# Mutating a nanobody against a bacterial addiction module toxin

The target was a bacterial addiction module toxin, or possibly one domain of it.

Target sequence: MYQVKFTSAFKKSYKRIKKRGLEMALLDEVIEKLRLGQTLEEKYRDHELKGNFVGFRECHIKPDWLLIYLIEDDILTLTLADTGSHADLFKM

Starting nanobody, numbered sequentially rather than by an antibody scheme: QVQLQESGGGLVQAGGSLRLSCAASGRTFLLLRVGWFRQAPGKEREFVTAISIDLGVTNYADSVKGRFTISRDNAKNTAYLQMNSLKPEDTAVYYCAGSTRLSATEPKYFLYWGQGTQVTVSS

Folding the sequences together gives this model.
Amino acid sequence: MYQVKFTSAFKKSYKRIKKRGLEMALLDEVIEKLRLGQTLEEKYRDHELKGNFVGFRECHIKPDWLLIYLIEDDILTLTLADTGSHADLFKM
Amino acid sequence: QVQLQESGGGLVQAGGSLRLSCAASGRTFLLLRVGWFRQAPGKEREFVTAISIDLGVTNYADSVKGRFTISRDNAKNTAYLQMNSLKPEDTAVYYCAGSTRLSATEPKYFLYWGQGTQVTVSS
């Protein structure tokens, strides 16, 4: 069971996604699973990120709806780093 | 684990105002959302409003929009419900509730509940 923290980027992206009318209950369900330390089902395609995101993980709420997060087991903390489409998160 | 305690209820005339408080204690880091439900005699418990802690995202039942405002003092682990333009139909026991979900509005997603505080609005 993890303490949940949010980055400023996640807070902005959450409000943007909600305003777009996406089903926020789907995101809630994934966050709850992660907070409880549950293994995500294969459909979420959870995996480790590389490059400047070493240590962070990415999972798919939907095919083009991503959640970027970090788990720090030594301090029992789940950090929600960002969320949104591939374009939202990785476009320059 | 998490204890919630309401205060601020009472008797008020129609058109008046009240402010309810909900103080959280215990393992408060488990809470992602705090809100208020109410239950009038002979009726089901109904959603009034909720706020997501840290995010500040709010939801209001249609029956209270424009009259009620939820807010939170995170340093005090306390949520507030400002109730203005009160009507006799607002008479109910008001319950503070806490959730580990960011967007919950249904009672089943609220795991922690206060004991309730009575609000009575006389005509």
């Amino acid at each position: 069971m993890y303490q949940v923290k949010f980055t400023s980027a996640f807070k902005k992206s959450y409000k943007r996604i909600k305003k777009r009318g996406l089903e926020m209950a789907l995101l809630d369900e994934v966050i709850e699973k992660l907070r409880l330390g549950q293994t995500l089902e294969e459909k979420y395609r959870d995996h480790e990120l590389k490059g400047n995101f070493v240590g962070f993980r990415e999972c798919h709420i939907k095919p083009d709806w991503l959640l970027i997060y970090l788990i720090e087991d030594d301090i029992l903390t789940l950090t929600l780093a960002d969320t949104g489409s591939h374009a939202d998160l990785f476009k320059m | 684990q998490v204890q919630l305690q309401e205060s601020g209820g009472g008797l008020v005339q129609a058109g008046g105002s009240l402010r309810l408080s909900c103080a959280a204690s215990g393992r408060t880091f488990l809470l992602l959302r705090v809100g208020w439900f109410r239950q009038a005699p002979g009726k089901e418990r109904e959603f009034v409003t909720a706020i997501s802690i840290d995010l500040g995202v709010t939801n209001y039942a249609d029956s209270v929009k424009g009259r009620f405002t939820i807010s939170r003092d995170n340093a005090k682990n306390t949520a507030y419900l400002q109730m203005n333009s009160l009507k006799p139909e607002d008479t109910a026991v008001y319950y503070c509730a806490g959730s580990t979900r960011l967007s919950a509005t249904e009672p089943k997603y609220f795991l922690y509940w206060g004991q309730g505080t009575q609000v009575t609005v006389s005509s």

All structures and binding outcomes here were computed by a predictive model, and none was measured.

## Y109K

The starting nanobody's Tyr109, in CDR3, had no lasting contact with the target. Changing it to lysine was predicted to leave binding about the same. Lys109 found no partner either, and the starting design remained the current lead.

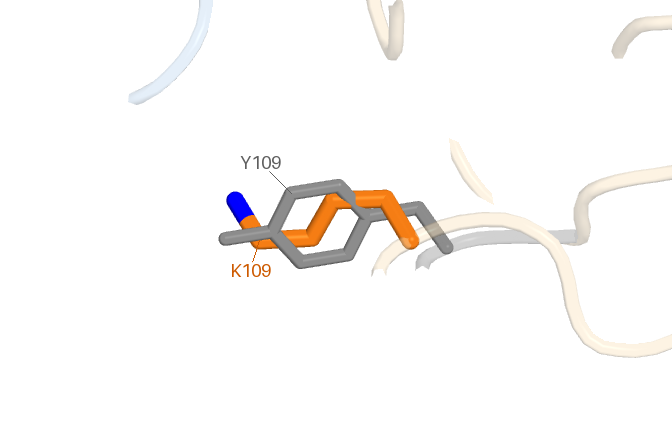
Y109K, with no target residue close enough to draw; close-ups show old side chains in gray, new ones in orange and target residues in blue. Only one of the repeated predictions is pictured each time, with dashes for its possible hydrogen bonds; the text counts only contacts that most of the models share.

## L55Y

In CDR2, Leu55 lay against the target's Phe6, Phe10, Lys11 and Tyr14. Tyrosine here was predicted to weaken binding sharply and was dropped. The model could not place the variant reliably, perhaps because a large ring with a polar tip did not fit this mostly aromatic patch.

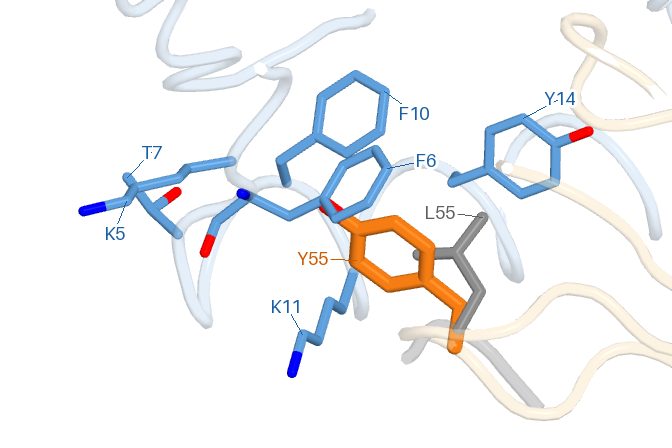
L55Y overlaid on the lead's pose, near target Phe6, Phe10, Lys11 and Tyr14.

## V57W, L102R and A104R

Val57 in CDR2 touched the target's Tyr14, Lys15 and Lys18. In CDR3, Leu102 met target Phe6, Phe10 and Tyr14 and made a backbone hydrogen bond to Asp28, which the nanobody's Ala104 only grazed.

Together, the mutations were predicted to weaken binding greatly, and none was kept. No dependable pose emerged. Pushing a charged arginine into the aromatic patch was a plausible cause, though the added bulk at the other positions could also have mattered.

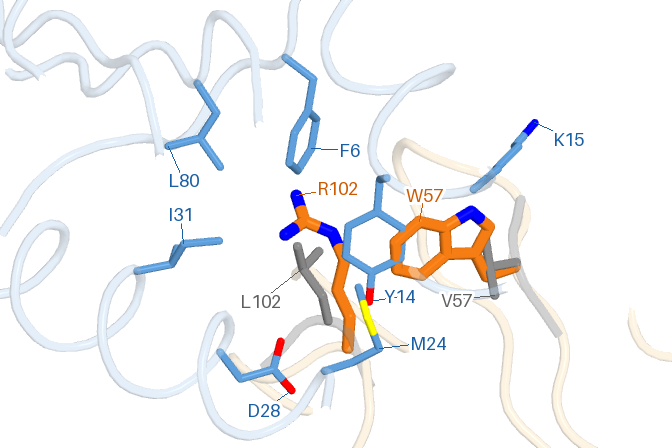
L102R and V57W overlaid on the lead's pose, near target Phe6, Tyr14, Lys15 and Asp28.

## D54E

Asp54 in CDR2 rested on the target's Phe6. Lengthening it to glutamate made little difference to predicted binding, so the lead stood. Glu54 kept both the charge and the Phe6 contact, which probably explained the tolerance.

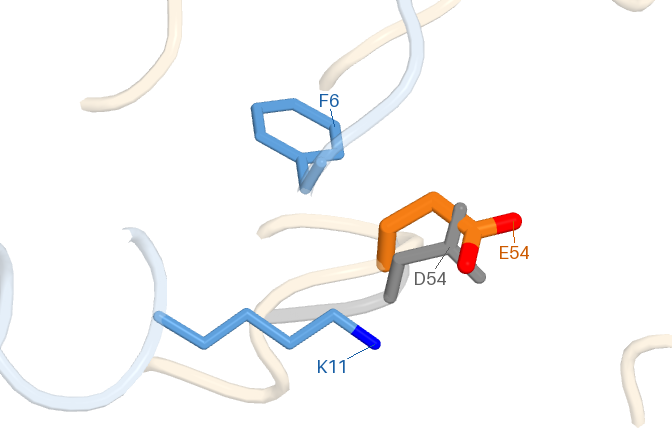
D54E beside target Phe6 and Lys11.

## L102V

This variant shortened the nanobody's Leu102, which touched the target's aromatic patch and Asp28. Valine was predicted to weaken binding and was set aside. Its pose was uncertain, but leucine's extra reach may have been needed to meet the rings.

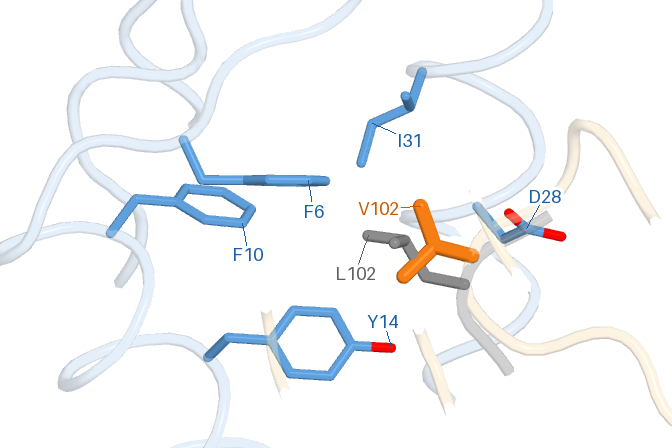
L102V near target Phe6, Phe10, Tyr14, Asp28 and Ile31.

## D54E, R101Y and Y109K

Two earlier mutations returned alongside R101Y in CDR3. Arg101 had lain against the target's Asp28 and Glu32 and formed a salt bridge with Glu29. The nanobody's Asp54 touched target Phe6, while its Tyr109 had no steady partner.

The combination was predicted to strengthen binding greatly and became the current lead. Tyr101 kept the packing on Asp28 and Glu32, and Lys109 took over the Glu29 salt bridge. Glu54 stayed on Phe6 and added a salt bridge to target Lys11.

D54E and Y109K had each been neutral alone, but R101Y was never tested alone, so no single mutation could claim the gain. Removing the arginine may have freed Glu29 to pair with the lysine.

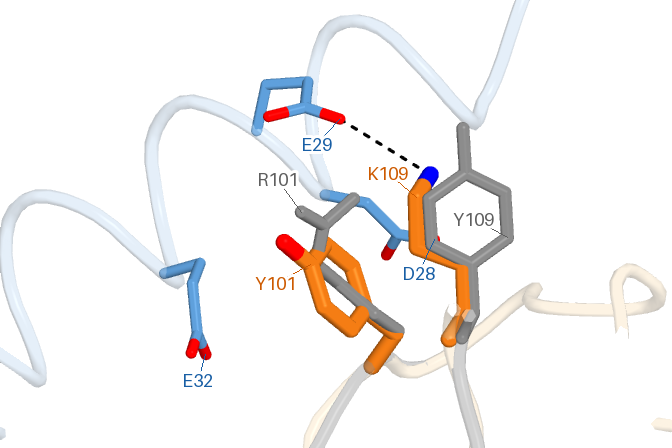
R101Y and Y109K beside target Asp28, Glu29 and Glu32.

## T100S

Thr100 in CDR3 hydrogen-bonded to the target's Glu32 and leaned on Arg35. Serine was predicted to strengthen binding, and the variant took over as lead.

Ser100 kept the hydrogen bond but gave up Arg35. Elsewhere, the nanobody's Leu30 gained contact with target Met1, and its Leu55 lost a backbone hydrogen bond to target Lys15. These shifts did not clearly explain the gain.

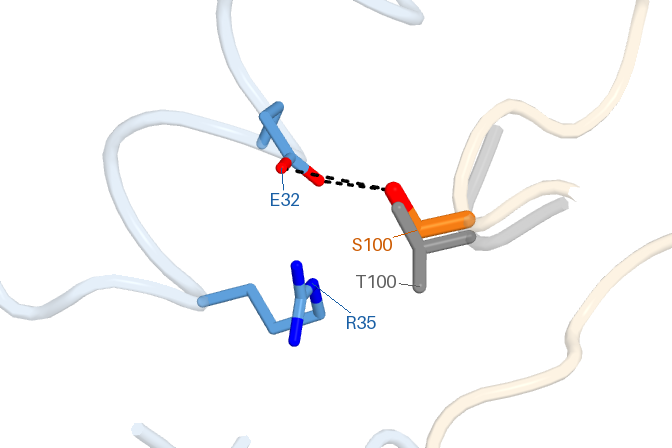
T100S beside target Glu32 and Arg35.

## L55I

In the current lead, Leu55 touched the target's Phe6, Lys11 and Tyr14. Its isomer isoleucine was predicted to strengthen binding and was carried forward.

Ile55 held on to Phe6 and Tyr14 and traded Lys11 for Phe10 and Lys15, while the nanobody's Leu32 also reached Phe6. Branching closer to the backbone probably suited the patch's shape without adding bulk or polarity.

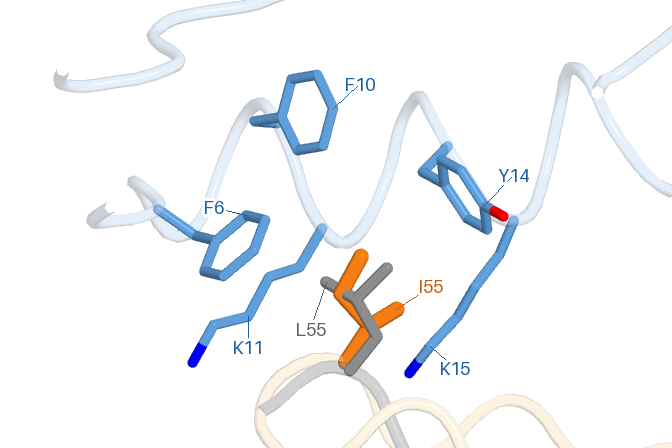
L55I among target Phe6, Phe10, Lys11, Tyr14 and Lys15.

## T58N, S100D and S103D

Thr58 in CDR2 only brushed the target's Lys18. In CDR3, Ser100 hydrogen-bonded to target Glu32, and Ser103 bonded to target Asp28 through both backbone and side chain.

Predicted binding weakened drastically, and the variant was discarded. It had no reliable pose. Both aspartates would have faced acidic residues, making repulsion a likely cause, although no mutation was isolated.

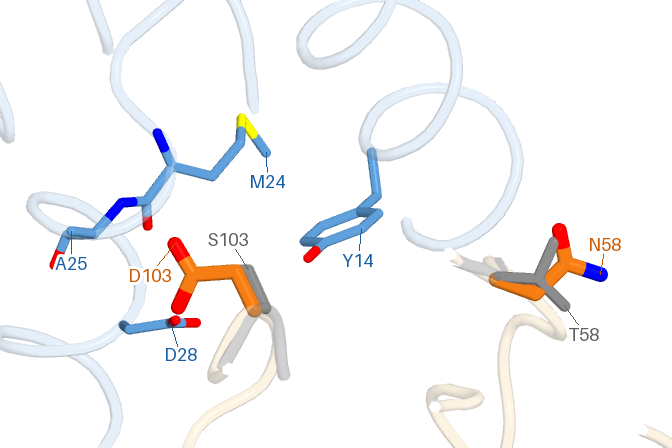
S103D and T58N overlaid on the lead's pose, near target Tyr14, Met24, Ala25 and Asp28.

## Y101R, S103Y and K109R

All three mutations fell in CDR3, where Tyr101 covered the target's Asp28 and Glu32, Ser103 bonded to Asp28, and Lys109 paired with Glu29. The set was predicted to weaken binding severely, leaving the lead unchanged.

The model found no convincing placement. Crowding from Tyr103 was one possibility, and undoing the Tyr101 and Lys109 combination was another.

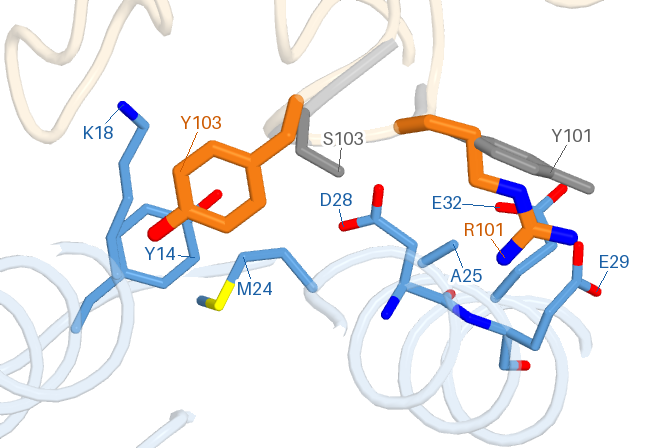
Y101R and S103Y overlaid on the lead's pose, near target Met24, Asp28, Glu29 and Glu32.

## L31I, S100T and L111P

Neither Leu31 in CDR1 nor Leu111 in CDR3 made steady contact, while Ser100 bonded to the target's Glu32. Mutating all three was predicted to leave binding roughly unchanged, and the lead stayed.

Ile31 and Pro111 found no partners. Thr100 kept the Glu32 bond and regained target Arg35, suggesting that serine's earlier advantage depended on the surrounding sequence.

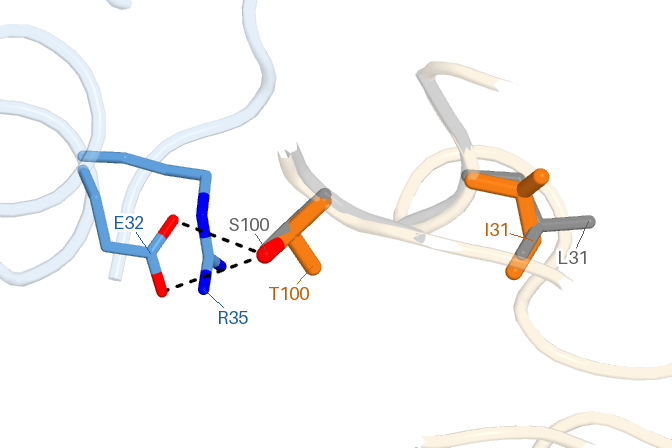
S100T and L31I, with target Glu32 and Arg35.

## R33S

Arg33 in CDR1 had no consistent partner on the target. Serine had little effect on predicted binding and was not adopted. It made no steady contact either, so the lost charge probably mattered little to the interface.

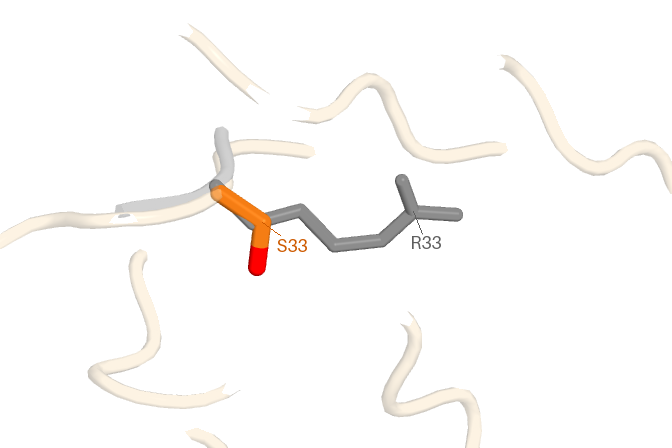
R33S, with no target residue near enough to draw.

## V34I

Val34, also in CDR1, made no sustained target contact. With isoleucine, predicted binding held about level, and the lead kept valine. The larger side chain did not engage the target either.

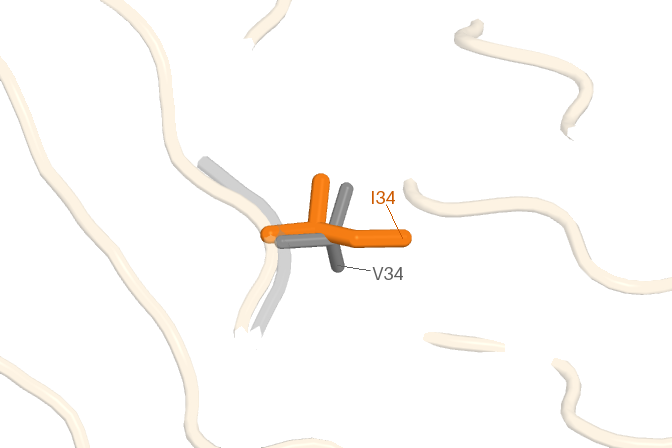
V34I, with no target residue within drawing range.

## L30I

Leu30 in CDR1 touched the target's Met1. Isoleucine was predicted to bind about as well and was not retained. The Met1 contact disappeared, suggesting that it had contributed little.

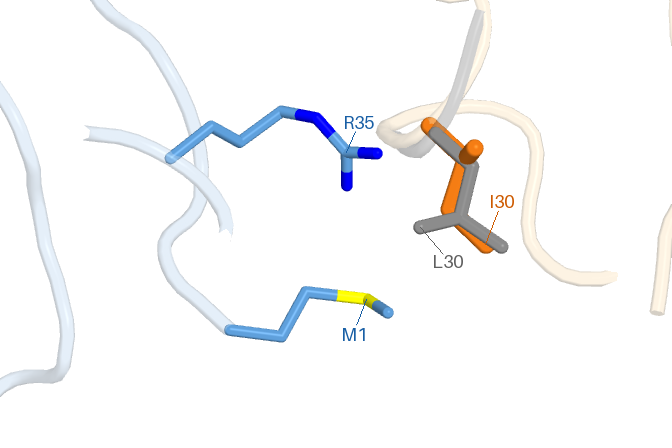
L30I near target Met1 and Arg35.

## S103N

The nanobody's Ser103 held the target's Asp28 through backbone and side-chain hydrogen bonds. Asparagine was predicted to weaken binding, so serine stayed.

Asn103 kept the backbone bond, but its side chain instead bonded to target Lys18 and touched Met24. The nanobody's Tyr101 gained contact with Glu29, while Leu102 lost its backbone bond to Asp28 and Leu32 left Phe6. The new contacts apparently did not make up for the looser hold on Asp28.

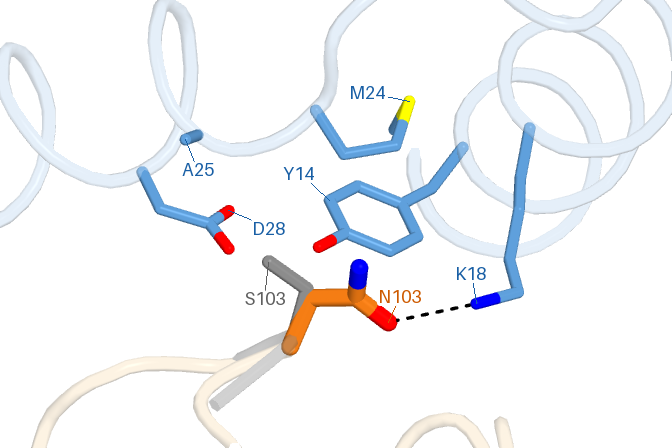
S103N near target Lys18, Met24 and Asp28.

## Y101K

The nanobody's Tyr101 lay across the target's Asp28 and Glu32. Lysine was predicted to weaken binding greatly and was rejected.

Lys101 touched only Asp28 and formed no salt bridge, despite its acidic surroundings. Tyrosine and the original arginine had both reached Glu32 as well, so a broad, flat group may have mattered more than positive charge.

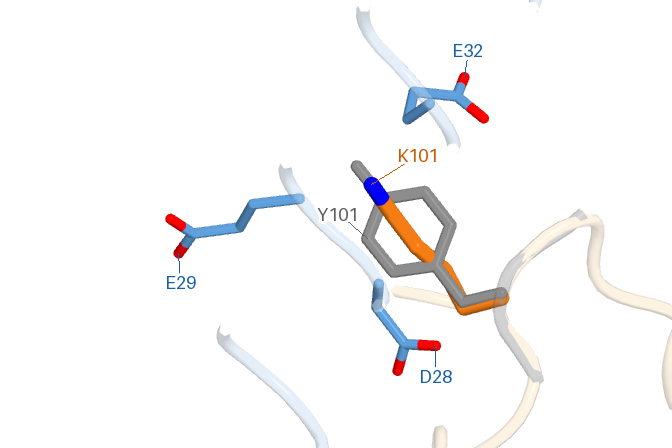
Y101K beside target Asp28, Glu29 and Glu32.

## I55K

Ile55 in CDR2 nestled against the target's Phe6, Phe10, Tyr14 and Lys15. A lysine was predicted to weaken binding steeply and was not kept. No trustworthy pose resulted, plausibly because the charge sat poorly in a hydrophobic patch bordered by target lysines.

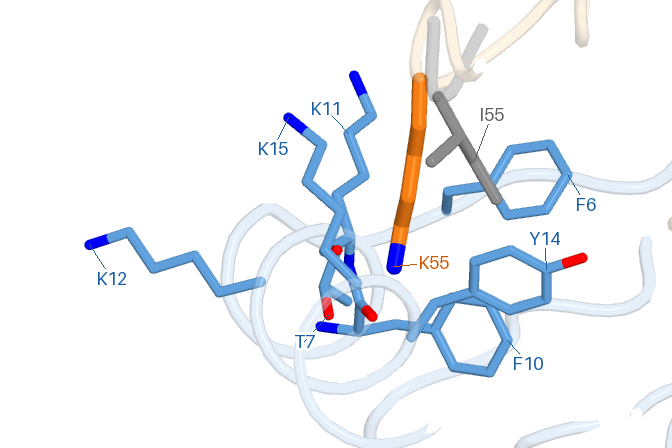
I55K overlaid on the lead's pose, near target Phe6, Phe10, Lys11, Tyr14 and Lys15.

## What this target wants from a binder

The best design carried D54E, L55I, T100S, R101Y and Y109K. It had a confidently modelled interface and was predicted to bind far more strongly than the starting nanobody.

Final sequence: QVQLQESGGGLVQAGGSLRLSCAASGRTFLLLRVGWFRQAPGKEREFVTAISIEIGVTNYADSVKGRFTISRDNAKNTAYLQMNSLKPEDTAVYYCAGSSYLSATEPKKFLYWGQGTQVTVSS

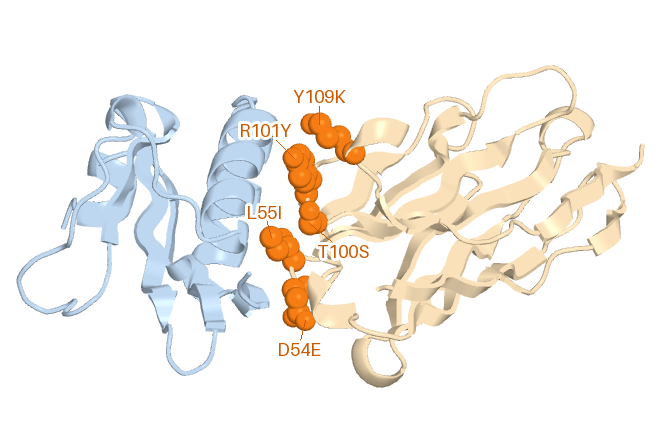
The final complex, with the target in pale blue, the nanobody in pale orange and the mutated side chains as orange spheres.

The predictions favored medium-sized, branched hydrophobic side chains on the target's aromatic patch of Phe6, Phe10 and Tyr14, best supplied by the nanobody's Ile55 and Leu102. Around them, Leu32 and Glu54 touched target Phe6, and Val57 met Tyr14 and Lys18. Glu54's salt bridge to target Lys11 did not persist in the final model.

Along the target's acidic helix, the predictions favored small hydroxyl side chains, with the nanobody's Ser103 bonding to Asp28 and Ser100, or possibly threonine, to Glu32. They also favored Tyr101 lying over both acids, combined with Lys109 pairing with Glu29.

They argued against tyrosine or lysine at nanobody position 55, valine at 102, lysine at 101 and asparagine at 103. Acidic residues facing the acidic helix also looked risky, though they were tried only in combination. The mutations tested at positions 30, 31, 33, 34 and 111 brought no clear predicted gain.